Shaping a nanobody against an Erysipelotrichaceae excisionase

The target is an excisionase from Erysipelotrichaceae, possibly a single domain of it: MNTYYQDSLMEQKGGKKGTAKDLSHQIDYLIAALKGDDFVPLWQKSNLTLEEAAIYSGIGRNKLRMISDDENCKFVLWVGSKRLIKRKQFDEYIAKQYSI

The starting nanobody, with both chains numbered sequentially: QVQLVQSGGGLVQAGGSLRLSCAASVRGGRPTDMGWYRQAPGKQRELVADIELGGSTYYADSGKGRFTISRDNAKNTVYLQMNRLKPEDTAVYYCHAVLLTATVEDAWGQGTQVTVSS

Here is the predicted structure of the unmutated complex.
């Protein structure tokens, strides 16, 4: 989704509590990432964690987990038991969707 | 390039609590994900809880409501607080960390026995 992009119609009622929680995670992620030696902006990473994909896309982690659980998902990458989101394929998938 | 050292665990009576710790040693950067898995005798290793760099958490149903995962990014350390323990929680608990940079690296801790007696 789409909250801070304010797409023309779809923005449905999200609780402010949910928005504040999402922003808190984004801030905490940025602080931790900037203190690391190898910070890379999310739009430059080929693979994203669920948290990173949520920050990158504005779509909640639970929704992303559900979509990527589909056995036909083209944008999930499994490294052992860890789920990653292939950013380029993810962008292509989202571009084709009306709703998720 | 990621080494994990676990501490905590041991024997506790049902209803009791334990706190597991796992410190990651990395040569730059921070693990993007840290988490806990467990393996009971004769069973497959299963996810218990996972926490991402920004604090987002996931809990498997088996420990949801009883277990709390947290991390201290300054120390590259993840914790699992386990409350209201049951004999079914008896297992070897393994810490796992993923360092996602230009390459994907992951590591497992040595394992910590948790035994819950009735």

Nothing here was tested at the bench; every structure and every effect on binding is a model's prediction.

Which is predicted to bind more strongly, the starting nanobody or a candidate with Arg30Tyr in CDR1? The starting design, our baseline, has no reliable pose, so Arg30 has no assignable contacts. The baseline is predicted to bind more strongly and stays. The aromatic replacement yields no reliable pose either, leaving no contacts to explain the drop.

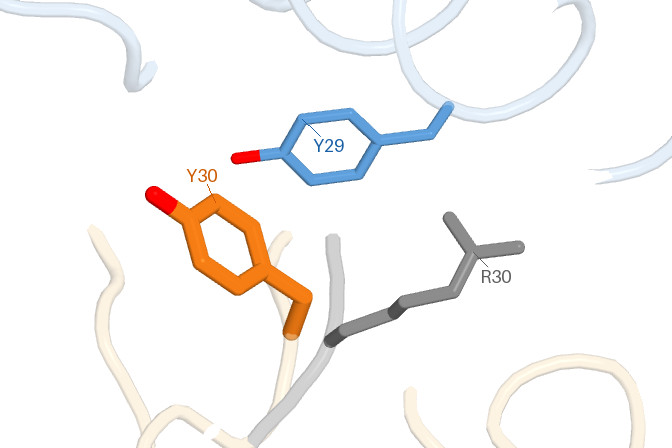
Arg30Tyr near target Tyr29, with the old binder laid onto the new pose; in close-ups the old side chain is gray, the new one orange and target residues blue. Dashes in these pictures mark polar contacts in a single prediction; the text counts only contacts that most of the models share.

Does Leu53Tyr/Asp106Glu compromise binding? These binder positions lie in CDR2 and CDR3, and their partners are likewise unknown. Yes, predicted binding suffers. The pose remains uncertain, and neither swap can be singled out.

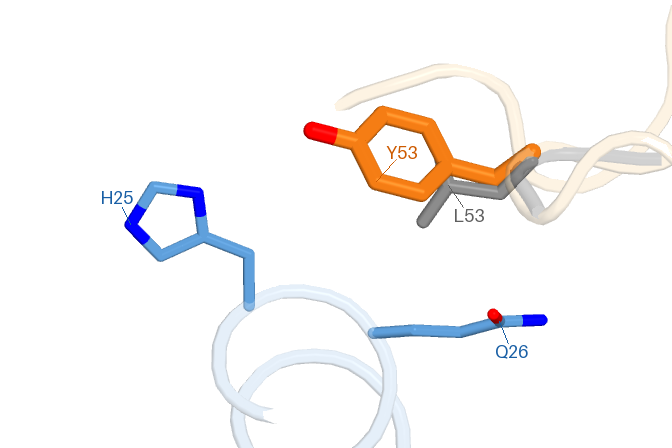
Leu53Tyr near target His25 and Gln26, with the old binder laid onto the new pose.

What happens to affinity with Gly55Arg/Ala102Leu? The small original residues, in CDR2 and CDR3, have no established contacts. Predicted affinity rises, and this candidate becomes the baseline. A credible pose emerges, with binder Arg55 forming a salt bridge to target Asp28 and binder Leu102 resting against target Val40. A charge pair and a hydrophobic contact plausibly anchor the two loops, though their shares cannot be separated.

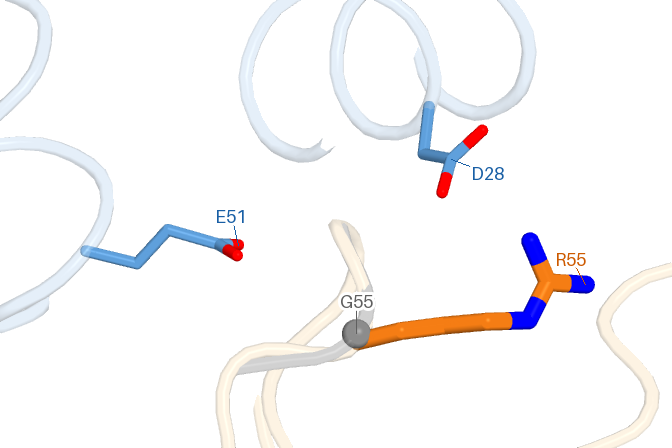
Gly55Arg with target Asp28 and Glu51.

How does Leu53Tyr/Leu99Val/Thr103Glu rank against the new baseline? Binder Leu53 lies against target Tyr29, Ala32 and Ala33, and its backbone hydrogen-bonds to target Glu51; the two CDR3 residues have no lasting contacts. The baseline is predicted to bind far more strongly. The candidate cannot be placed reliably. Position 53 is the natural suspect, as the only one of the three that engaged the target.

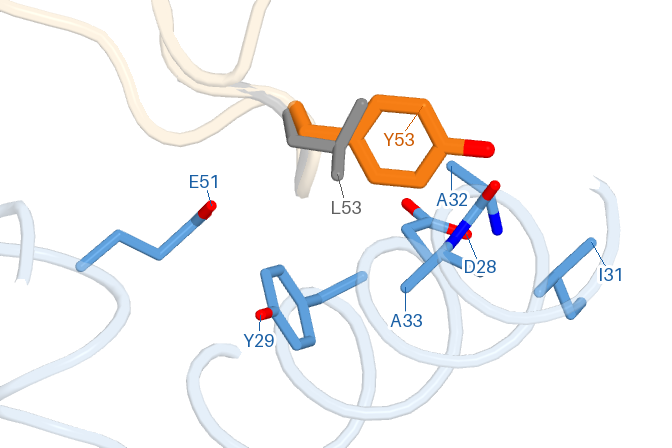
Leu53Tyr laid onto the earlier pose, near target Asp28, Tyr29, Ala32, Ala33 and Glu51.

Is binding harmed by Leu53Tyr/Val98Leu? Besides replacing the leucine beside target Tyr29, this lengthens a CDR3 valine that touches target Lys82. Yes, modelled binding weakens. No dependable pose survives, perhaps because two contact points are enlarged at once.

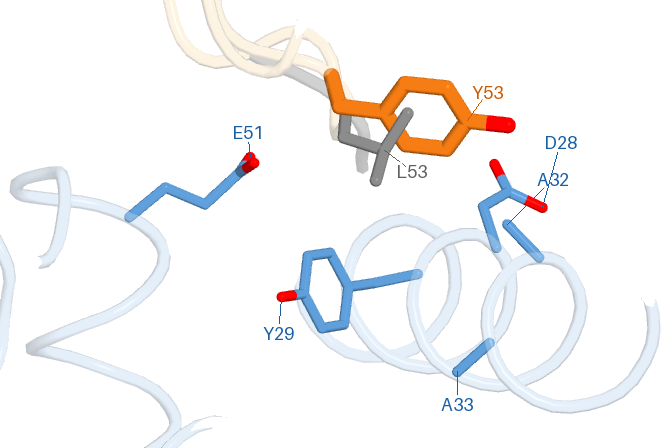
Leu53Tyr with target Asp28, Tyr29, Ala32, Ala33 and Glu51.

What does Leu53Tyr do to affinity alone? The leucine again starts against target Tyr29, Ala32 and Ala33. Predicted affinity falls sharply, and the pose becomes uncertain. This swap is enough to do the damage here, suggesting that the present arrangement does not readily accommodate a rigid ring against that helix.

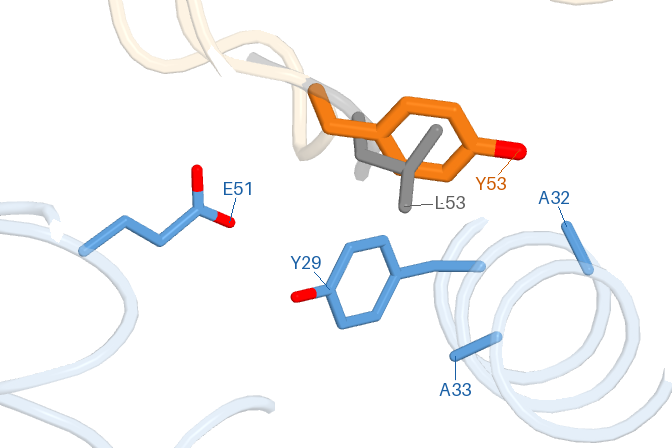
Leu53Tyr with target Tyr29, Ala32, Ala33 and Glu51.

Which is favored, the current baseline or its Arg30Tyr variant? Binder Arg30 only grazes target Ala32, Lys35 and Gly36. The baseline is predicted to be much stronger. The candidate has no trustworthy pose, a loss that the arginine's faint contacts do not explain.

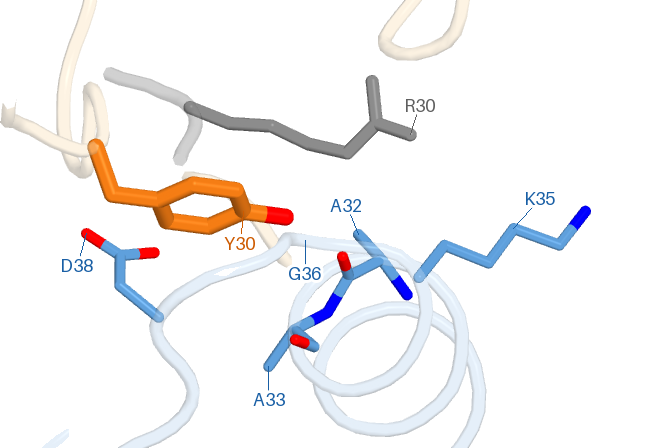
Arg30Tyr laid onto the earlier pose, near target Ala32, Lys35, Gly36 and Asp38.

Does Asp33Tyr compromise binding? This CDR1 aspartate lies against target Lys82 and forms a salt bridge with it. Yes, binding is predicted to weaken, with no reliable pose remaining. A bulky neutral ring cannot supply the negative charge that the lysine probably favors.

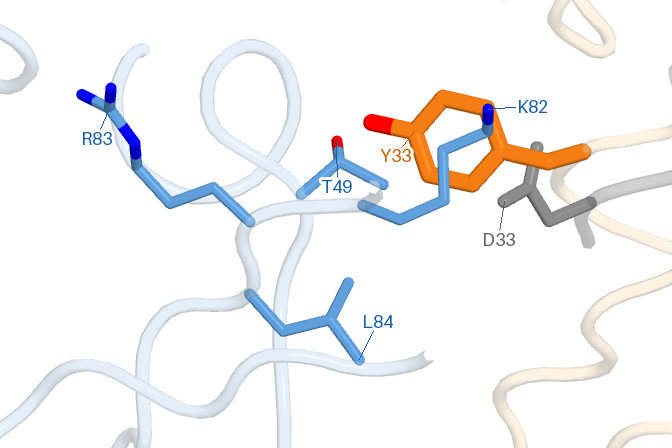
Asp33Tyr with target Thr49, Lys82, Arg83 and Leu84.

How does affinity respond to Gly28Ser/Leu53Gly/Leu100Ile? Binder Gly28, in CDR1, brushes target Asp37 and Asp38, while Leu53 covers the patch around target Tyr29. Binder Leu100, in CDR3, contacts target Lys45, Asn47, Leu48 and Leu84, with a backbone hydrogen bond to that lysine. Predicted affinity falls, and the pose is unresolved. Removing one hydrophobic side chain and reshaping another could both cost packing, but neither effect is isolated.

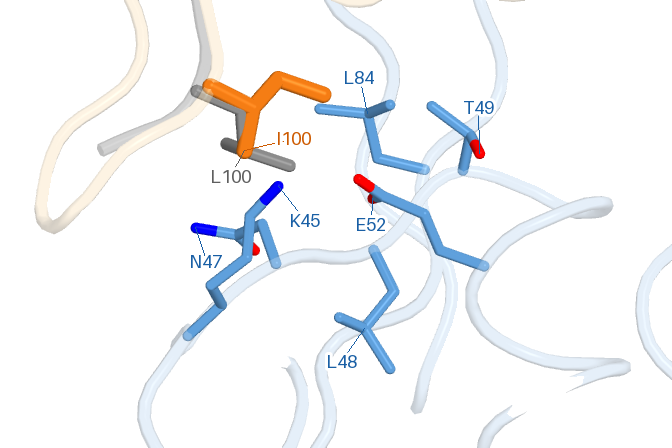
Leu100Ile with target Lys45, Asn47, Leu48 and Leu84.

Where does Tyr58Trp rank against the baseline? This CDR2 tyrosine leans on target Arg65. The variant is predicted to bind more strongly and becomes the baseline. The tryptophan itself hardly reaches Arg65. Elsewhere, binder framework residue Tyr37 gains a hydrogen bond to the backbone of target Ser81, and binder Leu47 settles against target Ser81 and Lys82. The backbone bonds from binder Leu53 to target Glu51 and binder Thr57 to target Arg61 disappear, as does binder Val98's contact with target Lys82. The benefit may come from a shift in how the whole nanobody sits.

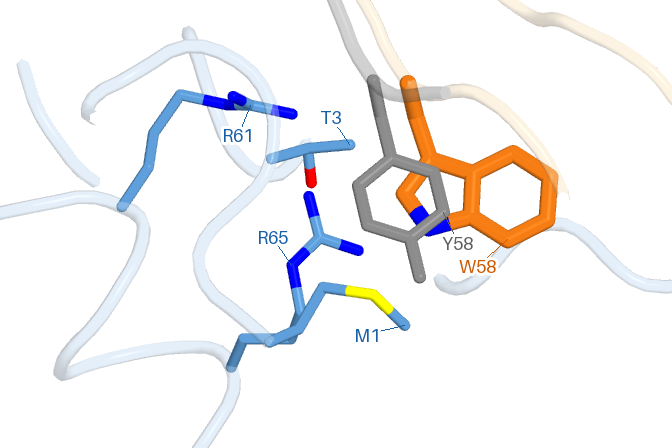
Tyr58Trp with target Met1, Thr3, Arg61 and Arg65.

Does Gly29Lys/Leu53Glu/Gly54Arg undermine binding? Binder Gly29 skims target Asp38, Leu53 retains its contacts around target Tyr29, and the backbone of binder Gly54 hydrogen-bonds to target Glu51. Yes, predicted binding is severely compromised, and no reliable pose remains. Placing a charge on a hydrophobic patch or losing glycine flexibility could each be responsible.

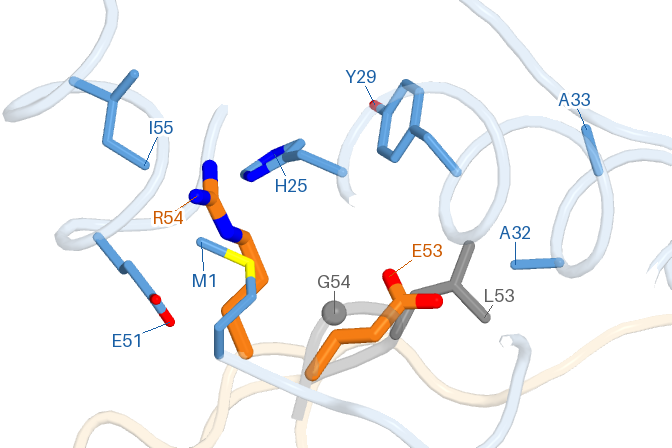
Gly54Arg and Leu53Glu with target His25, Tyr29, Ala32, Ala33 and Glu51.

What happens to affinity with Glu52Asp/Leu102Ser? Binder Glu52, in CDR2, forms a salt bridge with target Arg61 and hydrogen bonds with target Thr49 and the backbone of target Glu51, despite that residue's like charge. Binder Leu102 touches target Val40. Computed affinity drops steeply, and the pose is lost. Aspartate may be too short for this polar network, while serine gives up hydrophobic surface; either could matter.

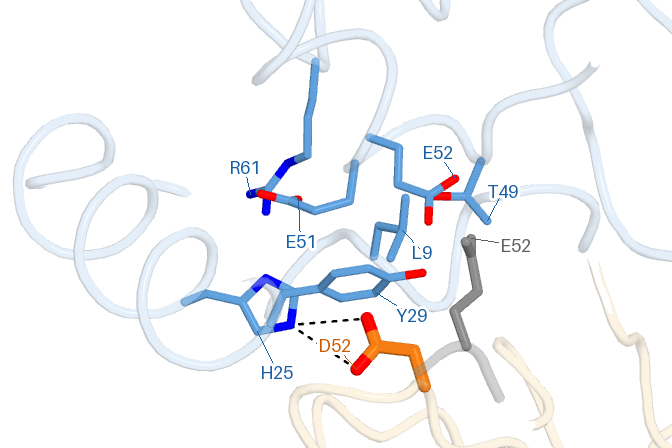
Glu52Asp with target Thr49, Glu51 and Arg61.

Which is predicted to bind more strongly, the baseline or Gly29Ala/Leu53Ile/Leu100Gln? The original residues respectively graze target Asp38, cover the target's Tyr29 patch, and contact target Lys45, Asn47, Leu48 and Leu84. The two designs look equivalent in the prediction, so the baseline stays. Binder Ala29 still grazes Asp38, Ile53 keeps only Tyr29, and Gln100 keeps only Leu84. Binder Asp33 also loses its salt bridge to target Lys82. New backbone bonds from binder Gly54 and Thr57 to target His25 and Arg61, plus binder Val98 touching target Val79, may compensate.

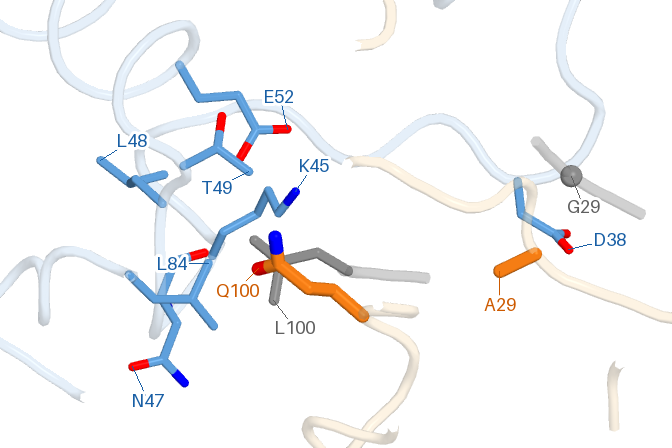
Leu100Gln and Gly29Ala with target Asp38, Lys45, Asn47, Leu48 and Leu84.

Does Thr32Asp compromise binding? This CDR1 threonine makes only glancing contact with target Lys45, Thr49 and Glu52. It doesn't; predicted binding strengthens, making this the baseline. Yet the aspartate sits near the like charge of target Glu52, binder Leu100 loses its backbone bond to target Lys45, and binder Leu102 leaves target Val40. These contacts do not explain the gain, although attraction to nearby Lys45 might help.

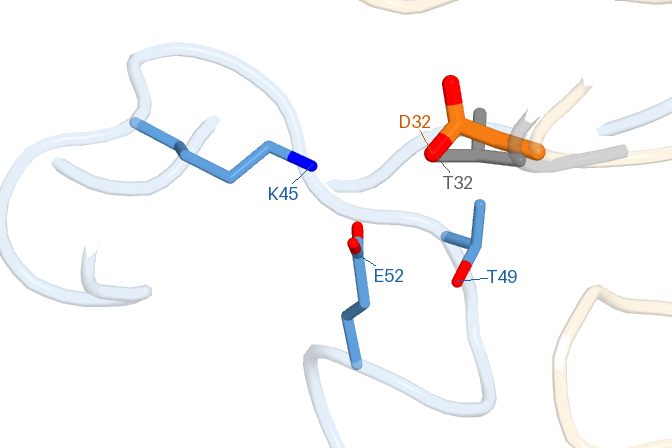
Thr32Asp with target Lys45, Thr49 and Glu52.

What becomes of affinity with Thr103Glu? This CDR3 threonine has no persistent target partner. Predicted affinity holds steady, and the swap is not kept. Glutamate finds no partner either, so its charge probably has little influence on the interface.

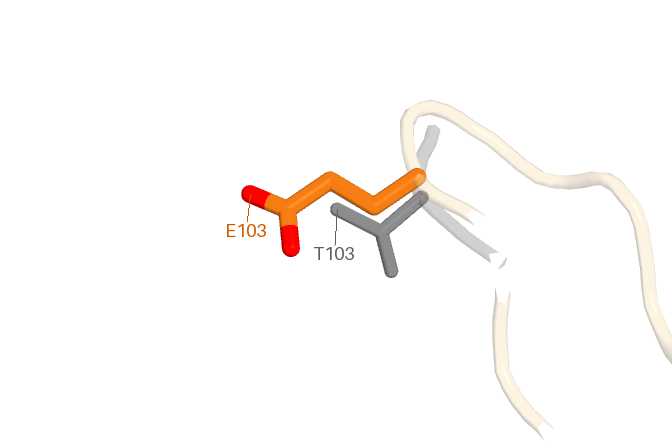
Thr103Glu, with no target residue close enough to draw.

How does Leu53Tyr compare with a baseline that now carries Trp58 and Asp32? The leucine still meets target Tyr29, Ala32 and Ala33. The baseline is predicted to bind far better. The candidate lacks a reliable pose, so the intervening swaps apparently have not prepared this site for tyrosine.

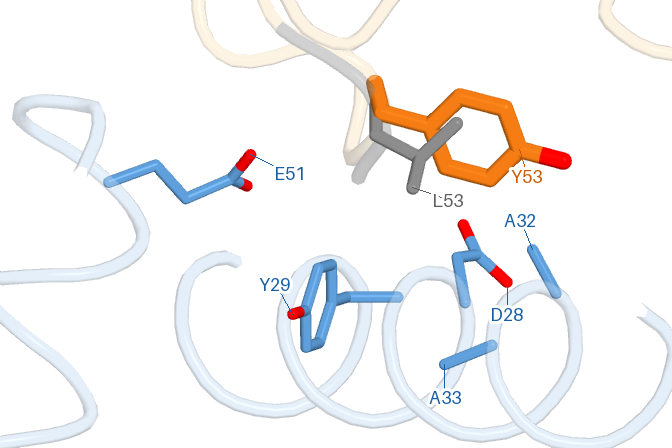
Leu53Tyr with target Asp28, Tyr29, Ala32, Ala33 and Glu51.

Does Leu53Tyr/Val98Leu impair binding in this setting? Binder Leu53 has the same partners, while Val98 now rests on target Val79. Yes, modelled binding is badly impaired, again without a dependable pose. The longer CDR3 side chain seems insufficient to offset the tyrosine.

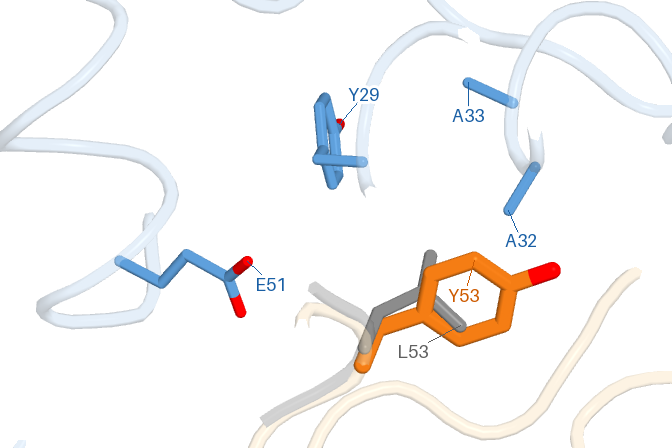
Leu53Tyr with target Tyr29, Ala32, Ala33 and Glu51.

What happens to affinity with Arg30Tyr/Leu53Tyr/Val98Leu? Binder Arg30 brushes target Ala32, Lys35 and Gly36, Leu53 lies on the target's Tyr29 patch, and Val98 touches target Val79. Predicted affinity rises, and all three swaps are kept. Binder Tyr30 nestles against target Tyr29, Ala32 and Phe39 and hydrogen-bonds to target Lys45. Binder Tyr53 meets target Asp28, Tyr29 and Ala32, while Leu98 spans target Val79, Lys82 and Leu84. Binder Gly29 and Arg55 gain backbone bonds to target Asp37 and Glu51, though binder His96 loses one to target Lys82 and Leu100 stops packing on target Lys45.

Only Arg30Tyr separates this candidate from the previous one, yet alone it lowered predicted binding on earlier baselines. The swaps therefore appear to cooperate, perhaps because the two tyrosines cover the same target helix together. Whether Leu98 is required remains untested.

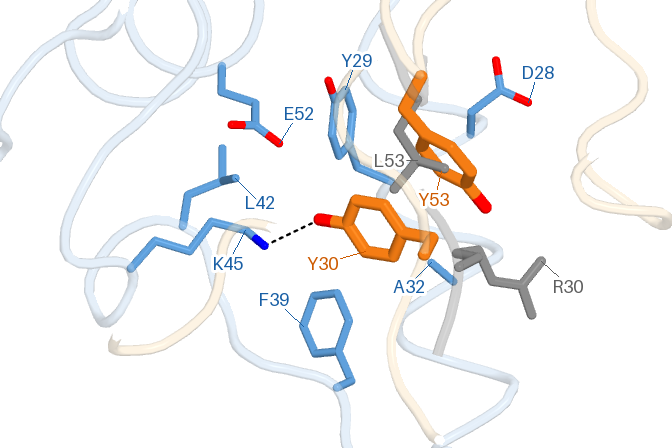
Arg30Tyr and Leu53Tyr with target Asp28, Tyr29, Ala32, Phe39 and Lys45.

The best design overall carries Arg30Tyr/Thr32Asp/Leu53Tyr/Gly55Arg/Tyr58Trp/Val98Leu/Ala102Leu, has a confidently modelled interface and is predicted to bind far better than the start: QVQLVQSGGGLVQAGGSLRLSCAASVRGGYPDDMGWYRQAPGKQRELVADIEYGRSTWYADSGKGRFTISRDNAKNTVYLQMNRLKPEDTAVYYCHALLLTLTVEDAWGQGTQVTVSS

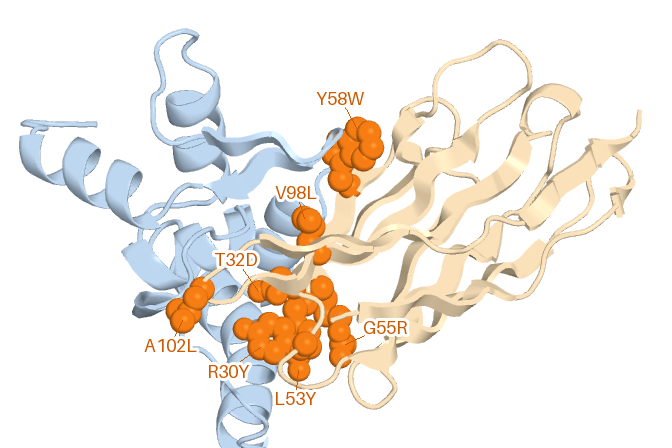
The whole final complex, with the target pale blue, the binder pale orange and side chains that differ from the start as orange spheres.

So what does this target want from a binder? The predictions favor hydrophobic cover in two places. Tyrosines at binder positions 30 and 53 share the helix bearing target Tyr29 and Ala32. In CDR3, binder Leu98, Leu100 and Val104 gather around target Leu84, with Leu98 also reaching Val79. Binder Thr101 and Leu102 form backbone bonds with target Ser46, the leucine now lying against target Gln44.

They also favor matched charges: binder Arg55 with target Asp28, binder Glu52 with target Arg61, binder Asp33 and Asp50 with target Lys82, and binder Asp32 with target Lys45, a salt bridge seen in the final model. Binder Gly54 and Ser56 hydrogen-bond to target Glu51. Tryptophan is preferred at binder position 58, probably indirectly, while position 103 accepts threonine or glutamate.

The predictions argue against adding either tyrosine at 30 or 53 without the other, and against tyrosine at 33. Shortening binder Glu52, making Leu102 polar, putting glycine or glutamate at 53, and putting arginine at 54 also merit caution, though each was tried only alongside other swaps.